Researcher: The target is from an Actinomycetes multidrug resistance ABC transporter ATP-binding and permease protein: MRLDGTPLPDLSAAALHAAVGYGFERPVLVGETVGAAVGCGADPAPVARAAAIHDFVERLPHRYGTPLAEVAMSGGERQRLGLARALRAERLLILDDATSSLDTVTEYRVNRALTDRADRRTRVVVSHRVGTAARADLVAWVAAGRIRAVGPHAVLWDDPGYRAVFRS

The starting design is a 70-residue minibinder: MSYFEEIEKYFEKIEEDFDEDEEKLIEALAELLEYIMSYKEKDNVVIAASKKYAKKMAKNLFKALKKIYR

In silico complex, binder last:
Amino acid sequence: MRLDGTPLPDLSAAALHAAVGYGFERPVLVGETVGAAVGCGADPAPVARAAAIHDFVERLPHRYGTPLAEVAMSGGERQRLGLARALRAERLLILDDATSSLDTVTEYRVNRALTDRADRRTRVVVSHRVGTAARADLVAWVAAGRIRAVGPHAVLWDDPGYRAVFRS
Amino acid sequence: MSYFEEIEKYFEKIEEDFDEDEEKLIEALAELLEYIMSYKEKDNVVIAASKKYAKKMAKNLFKALKKIYR
């Protein structure tokens, strides 16, 4: 069955793997330079700005050409560089505590960039926080090794087991 | 090494505790991923899990993607 837009089965495995980005609490950064760590190819500045890391990179001695091994990074800076790499993905973002090391103002700015209406990517966010679930288009409640229910937060909220997810 | 290969290698290093219950979850997540990517109206999806289960969910989502596109 097809709906509007490109269905998942029409993508090759290699194309899907290239189209997916992962934002982690503690990302692995790979590459000889900061620019390579954000990803070779197109200009890194837009994704770095969306991850709120561009100004940090511009302060480095050789900016994006700075050797990655020479950069002293805080947890938040490392997290944002990893997120900038993930933001190159065209189709799917998987986000797992991707902003956990950021201050409140920075997190707000990054979340605004991630939720920009012009962004057509699907975002899958793993969370135990009620505020995050309340803002979602769809929630999949996972407990006891299975998906217990799928639906809007407001509908799932009627179940005390679902509410318990957020008390931990 | 490509970005995806590095993510795969990362998860392979910590993929020692697989069991039957996780396999059912991974299959269900694969079906969910196929569903949400087929309907562009679902742009922001949250996997709501307790702190305990959330730690493994990124790995389970990665495995689910691999099942879709084997």

Where does it sit?

Modeller: Binder strand 44–49 pairs between two target strands, R123–S127 and L138–V142. The binder's first helix covers target Y22 and F24, its second reaches target I147 and L92, and its third crosses target V126, D96 and V20. All structures and binding outcomes here are computed, not measured.

Researcher: Take D21E/L25I/L32I/Y69F. Binder D21 grazes target G145, L25 and L32 lie along target V142–I147, and Y69 meets target L8, A13 and L16. How does predicted affinity change?

Modeller: It falls, so the starting design remains the incumbent. Binder I25 loses target G145, and F69 loses target A13. Thinner packing may be responsible, though no swap is isolated.

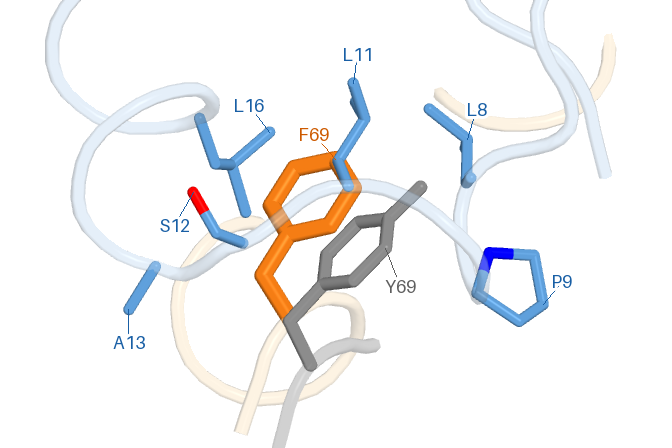
Y69F near target L8, A13 and L16, with the old side chain gray, the new one orange and target residues blue. Throughout, dashed lines are the polar contacts of just the one model drawn; the text counts only contacts that most of the models share.

Researcher: Binder E6 touches target V30, V46 nestles against target T132, A133 and A136, and M57 meets target V126 and V142. If built, would E6D/V46N/M57Y beat the incumbent?

Modeller: Probably not; it would fall far short. No reliable pose emerges. Polar asparagine in a largely nonpolar pocket is one plausible cause.

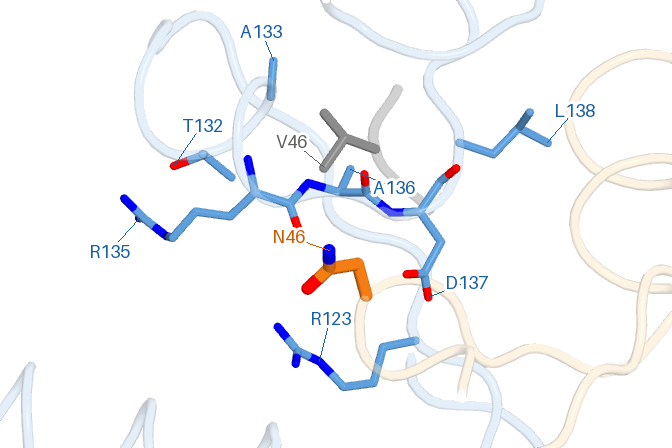
V46N laid onto the earlier design's pose, near target T132, A133 and A136.

Researcher: Binder K42 skims target L138, while D43 and A49 pair backbones with target R123 and S127. Would K42Y/D43K/A49V tighten or loosen the grip?

Modeller: Tighten it, by prediction, and all three swaps carry forward. Binder Y42 rests on target L138, K43 hydrogen-bonds to target D119's backbone, and V49 keeps its pairing. Added packing and removing an acid near target D119 and D137 may both help.

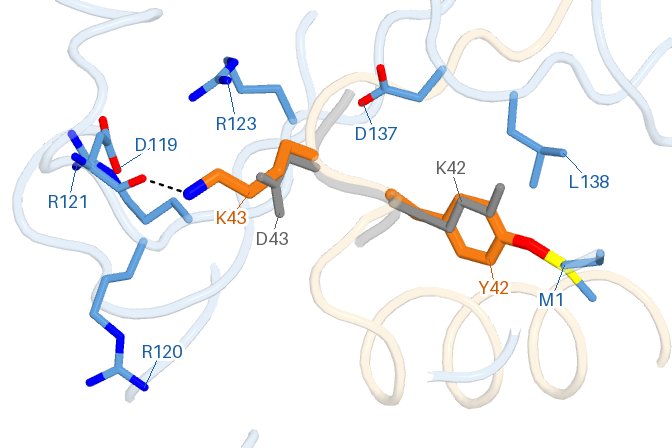
D43K and K42Y near target D119, R123, D137 and L138.

Researcher: Binder L61 brushes target I94, F62 lies against target Y22, and I68 grazes target L16. Is L61F/F62M/I68M likely to be stickier?

Modeller: No, it is predicted to be less sticky. Binder F61 gains packing against target I94, V124 and V126, M62 keeps target Y22, and M68 stays peripheral. Losses elsewhere, including binder K55's salt bridge to target E25, may outweigh the gain.

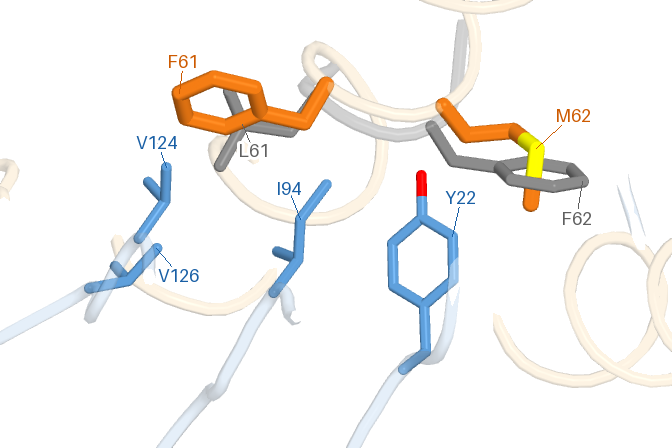
L61F and F62M near target Y22, I94, V124 and V126.

Researcher: Binder Y10 touches target F24, while A54 skims target D96 and A58 rests against it. Is Y10Q/A54K/A58E better, worse or the same?

Modeller: About the same in predicted binding, so the incumbent stays. Binder Q10 hydrogen-bonds to the backbone of target R26 and V28, and K54 bridges to target D96 and D97. Placing binder E58 beside acidic target D96 may offset that.

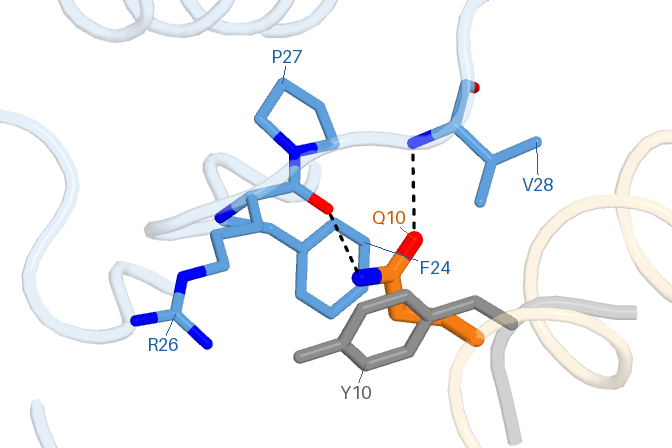
Y10Q near target F24, R26, P27 and V28.

Researcher: What is the impact of Y10Q/I47V/A58E/L65A? Besides those repeated positions, binder I47 contacts target V124 and V126, and L65 contacts target V20, Y22 and I94.

Modeller: Positive, by prediction, making this the incumbent. Binder Q10 and E58 behave much as before, V47 keeps its strand pairing but sheds packing, and A65 retains only target V20. Smaller side chains may let the binder settle better, though the contacts don't establish that.

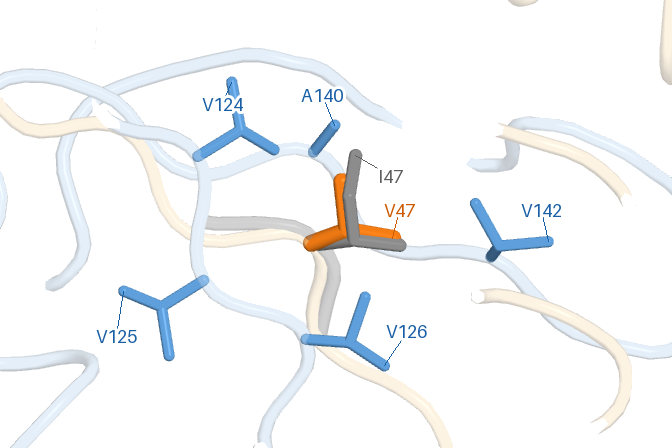
I47V near target V124, V125 and V126.

Researcher: Binder S50 grazes target S168, K55 bridges to target E25 and D96, and M57 covers target V126 and V142. What does S50E/K55Y/M57A do to predicted affinity?

Modeller: It holds steady, and the swaps are dropped. Binder E50 leans on target S168, Y55 loses the bridges, and A57 hardly reaches target V126. Those bridges may be dispensable.

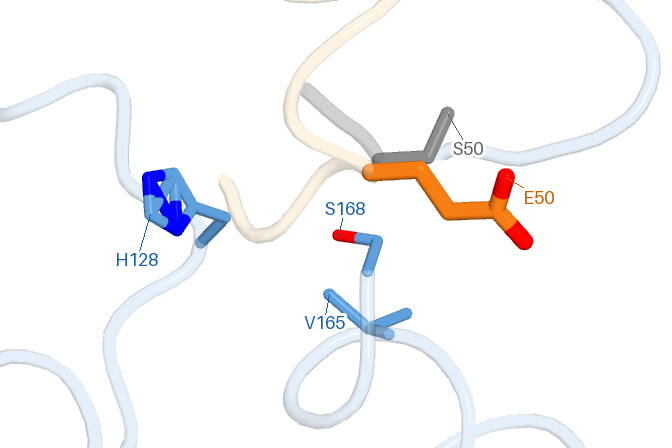
S50E near target H128, V165 and S168.

Researcher: Binder A28 and A54 lightly touch target I147 and V126, respectively, and Y69 now covers target A15, L16, A19 and V20. Would A28E/A54K/Y69M beat the incumbent?

Modeller: Probably not; it is expected to fall short. Binder E28 bridges to target R146, and K54 to target D96 and D97, but M69 loses target A15 and A19. Salt bridges may compensate poorly for lost aromatic packing.

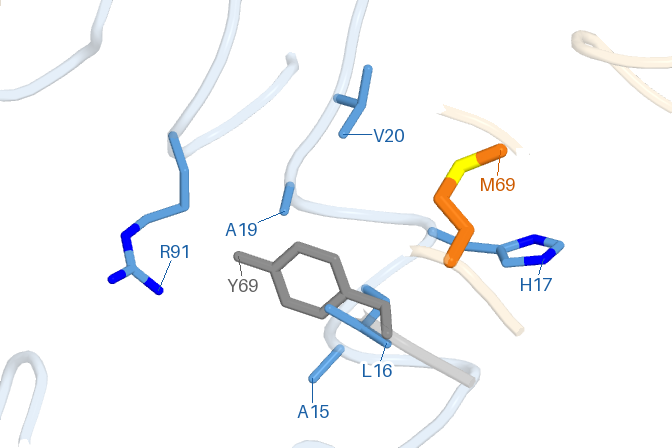
Y69M near target A15, L16, A19 and V20.

Researcher: Binder E34 has no lasting contact, I36 meets target T122, and E58 adjoins target D96 and V126. Would E34K/I36V/E58L tighten or loosen the grip?

Modeller: Neither, as modelled, so nothing is kept. Binder K34 stays free, V36 makes lighter contact, and L58 preserves the packing without the like charge. That repulsion may cost little.

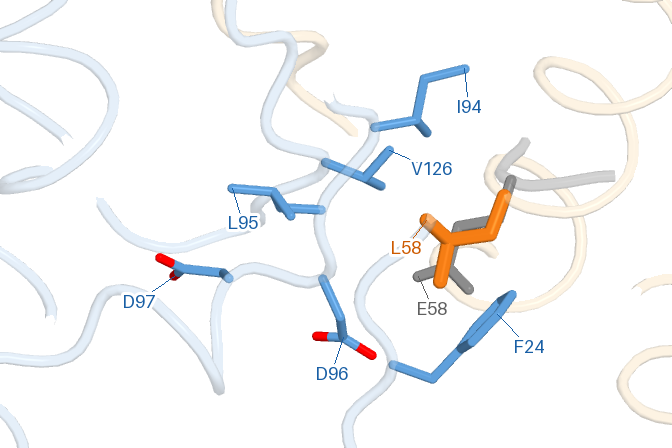
E58L near target D96 and V126.

Researcher: Binder E6 touches target V28 and V30, L32 meets target V150, V49 pairs with target S127, and Y69 covers target A15 and its neighbours. Is E6L/L32V/V49F/Y69F likely to be stickier?

Modeller: No, far less sticky by prediction. Binder L6 loses target V28, V32 adds target I147, and F69 shifts toward target R91 and L92. Binder F49 loses its backbone bond, suggesting that the ring disrupts strand pairing.

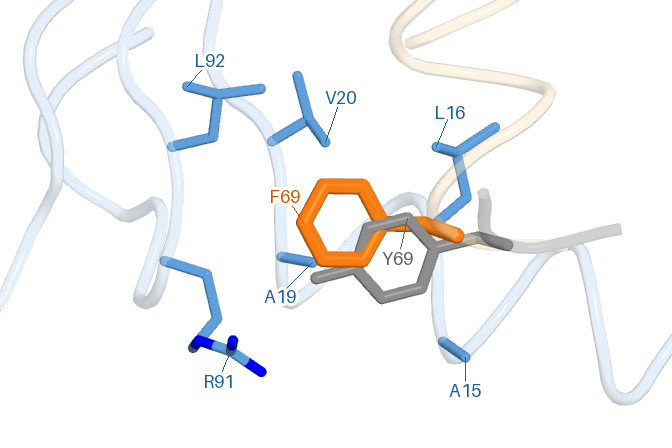
Y69F near target L16, V20, R91 and L92.

Researcher: Binder F4 contacts target L16, L33 and M37 share target L92, and M37's backbone bonds to target R91. Is F4I/L33V/M37W better, worse or the same?

Modeller: Far worse in predicted binding. Binder I4 still reaches target L16, but V33 and W37 only brush target L92, and the bond disappears. That patch probably needs a close fit, which bulk alone cannot supply.

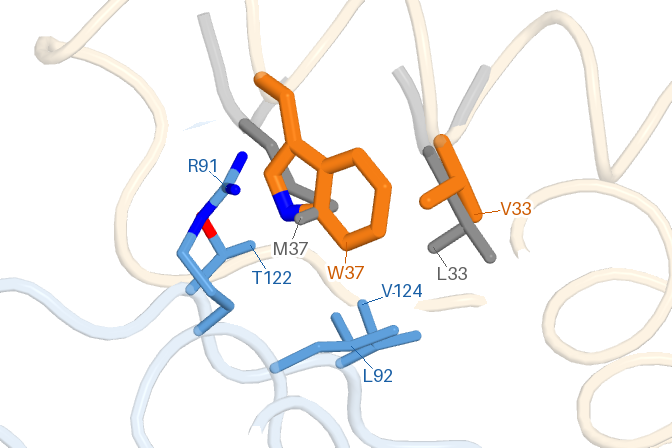
M37W and L33V near target R91, L92 and T122.

Researcher: Binder L25 lies on target V142, G145 and R146, K40 is free, K43 bridges to target D119, and N44 hydrogen-bonds to target R123. How would L25Y/K40V/K43H/N44R affect binding?

Modeller: The predicted impact is strongly negative. Binder Y25 keeps its partners and V40 grazes target D119, but H43 loses the bridge and R44 puts positive charge beside target R123. That repulsion may contribute.

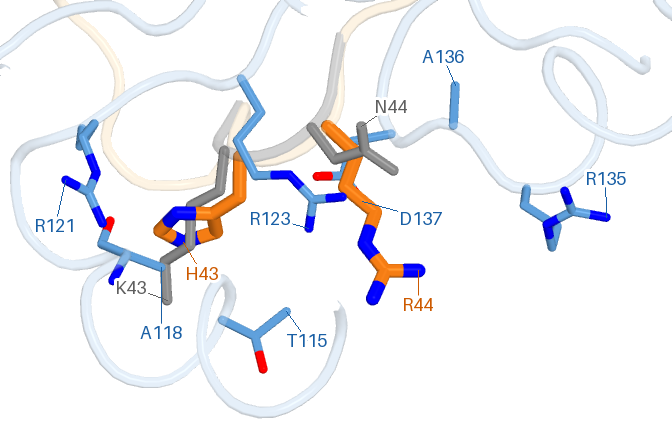
N44R and K43H near target A118, R123 and D137.

Researcher: Binder L25 sits as before, L32 touches target V150, and K51 meets target H128 and S168. How does predicted affinity respond to L25F/L32D/K51D?

Modeller: It falls. Binder F25 adds target I147, but D32 scarcely reaches target V150, and D51 loses the bond to target S168. Aspartate probably suits the greasy surface around target V150 poorly.

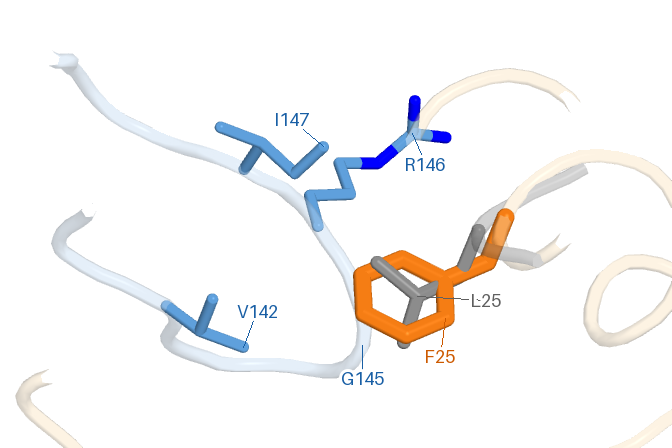
L25F near target V142, G145, R146 and I147.

Researcher: Would A28E/A54K/E58I/Y69F beat the incumbent? The binder's alanines skim target I147 and V126, E58 adjoins target D96, and Y69 covers the target's L16 patch.

Modeller: Probably not; they are predicted to be even, so the incumbent stays. Round eight's salt bridges return, binder I58 adds target F24, and F69 keeps target A19, which methionine lost. Either the ring or the isoleucine could explain the difference from that round.

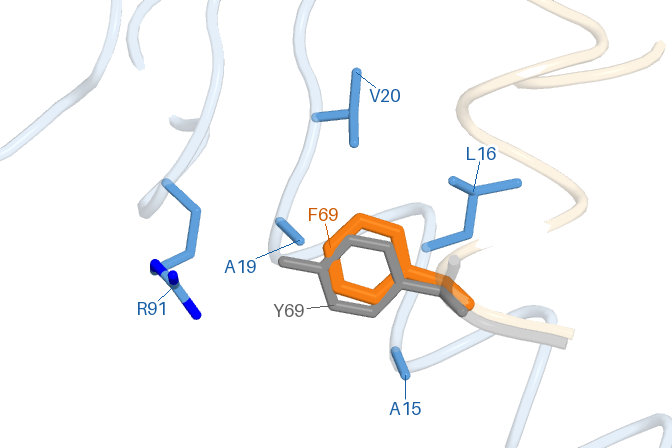
Y69F near target A15, L16, A19 and V20.

Researcher: Binder F11 touches target F24, K43 bridges to target D119, and E58 meets target D96 and V126. Would F11V/K43S/E58Y tighten or loosen the grip?

Modeller: Neither is expected, and none is kept. Binder V11 adds target Y22, S43 loses the bridge but keeps its backbone bonds, and Y58 hydrogen-bonds to target L95 and V126. Gains and losses may cancel.

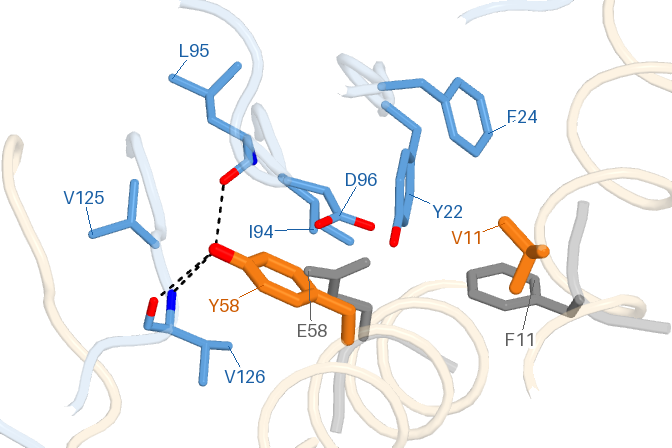
E58Y and F11V near target Y22, F24, L95 and V126.

Researcher: Binder Q10 bonds to target R26 and V28, K43 bridges to target D119, and M57 and E58 share target V126. Is Q10Y/K43R/M57Q/E58A likely to be stickier?

Modeller: No, predicted binding is about unchanged. Binder Y10 loses stable contact, while R43, Q57 and A58 rest on target R120, V142 and D96, respectively. Undoing Y10Q/A58E at no apparent cost hints that I47V/L65A mattered more in round six.

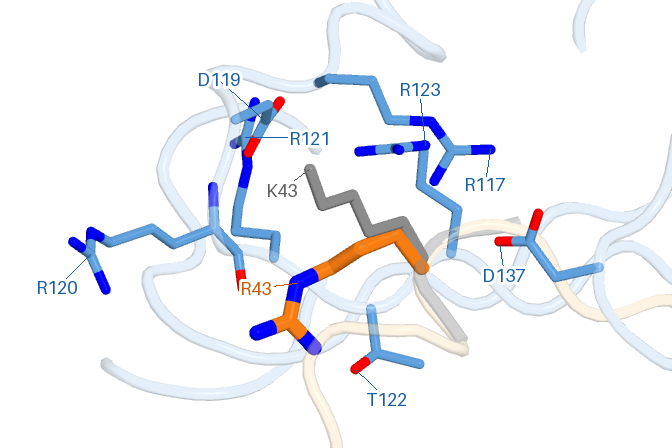
K43R near target D119, R120, R123 and D137.

Researcher: Binder A48 pairs with target A140 and V142, L61 touches target I94, and F62 meets target Y22. Is A48E/L61Y/F62L better, worse or the same?

Modeller: Far worse by prediction, with no trustworthy bound arrangement to inspect. Burying glutamate in the middle of the paired strand is a plausible cause, though the other swaps may contribute.

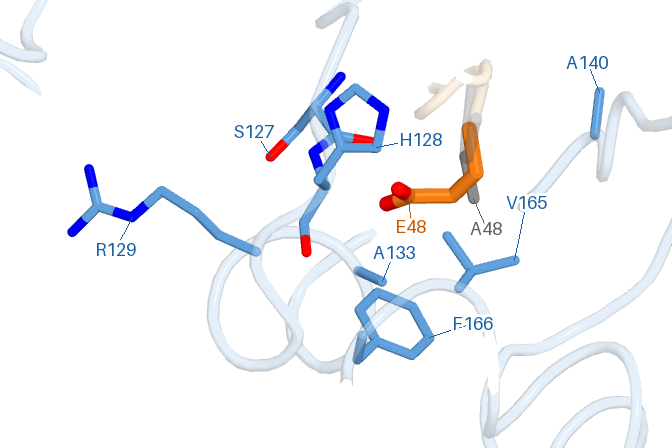
A48E near target S127, A140, V165 and F166.

Researcher: Which design comes out best overall?

Modeller: Round six's, predicted to bind better than the start and with a confidently modelled interface. It carries Y10Q/K42Y/D43K/I47V/A49V/A58E/L65A: MSYFEEIEKQFEKIEEDFDEDEEKLIEALAELLEYIMSYKEYKNVVVAVSKKYAKKMEKNLFKAAKKIYR

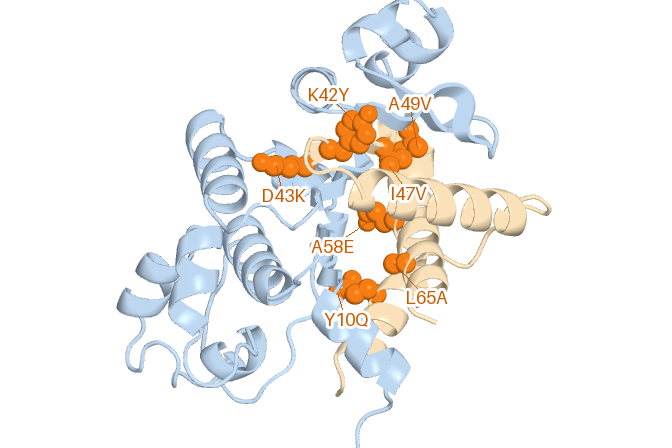
The whole final complex, with the target pale blue, the binder pale orange and side chains that differ from the start as orange spheres.

Researcher: What does this target want from a binder?

Modeller: The predictions favor intact backbone pairing along binder 43–49, with neutral N44 and small nonpolar side chains at 45–49. Around that strand, they favor hydrophobic cover: binder Y3, I7 and F62 on target Y22, Y42 on target L138, L32 on target V150, and L33 and M37 on target L92. Near target V20, they favor small binder A65 and an aromatic at 69, preferably tyrosine.

Binder positions 10 and 58 appear tolerant, and extra salt bridges bring no clear predicted gain. Because the swaps come in groups, individual blame is inferred, but the predictions favor avoiding polarity at binder 46, acids at 32 and 48, positive charge at 44, and bulky rings at 37 and 49.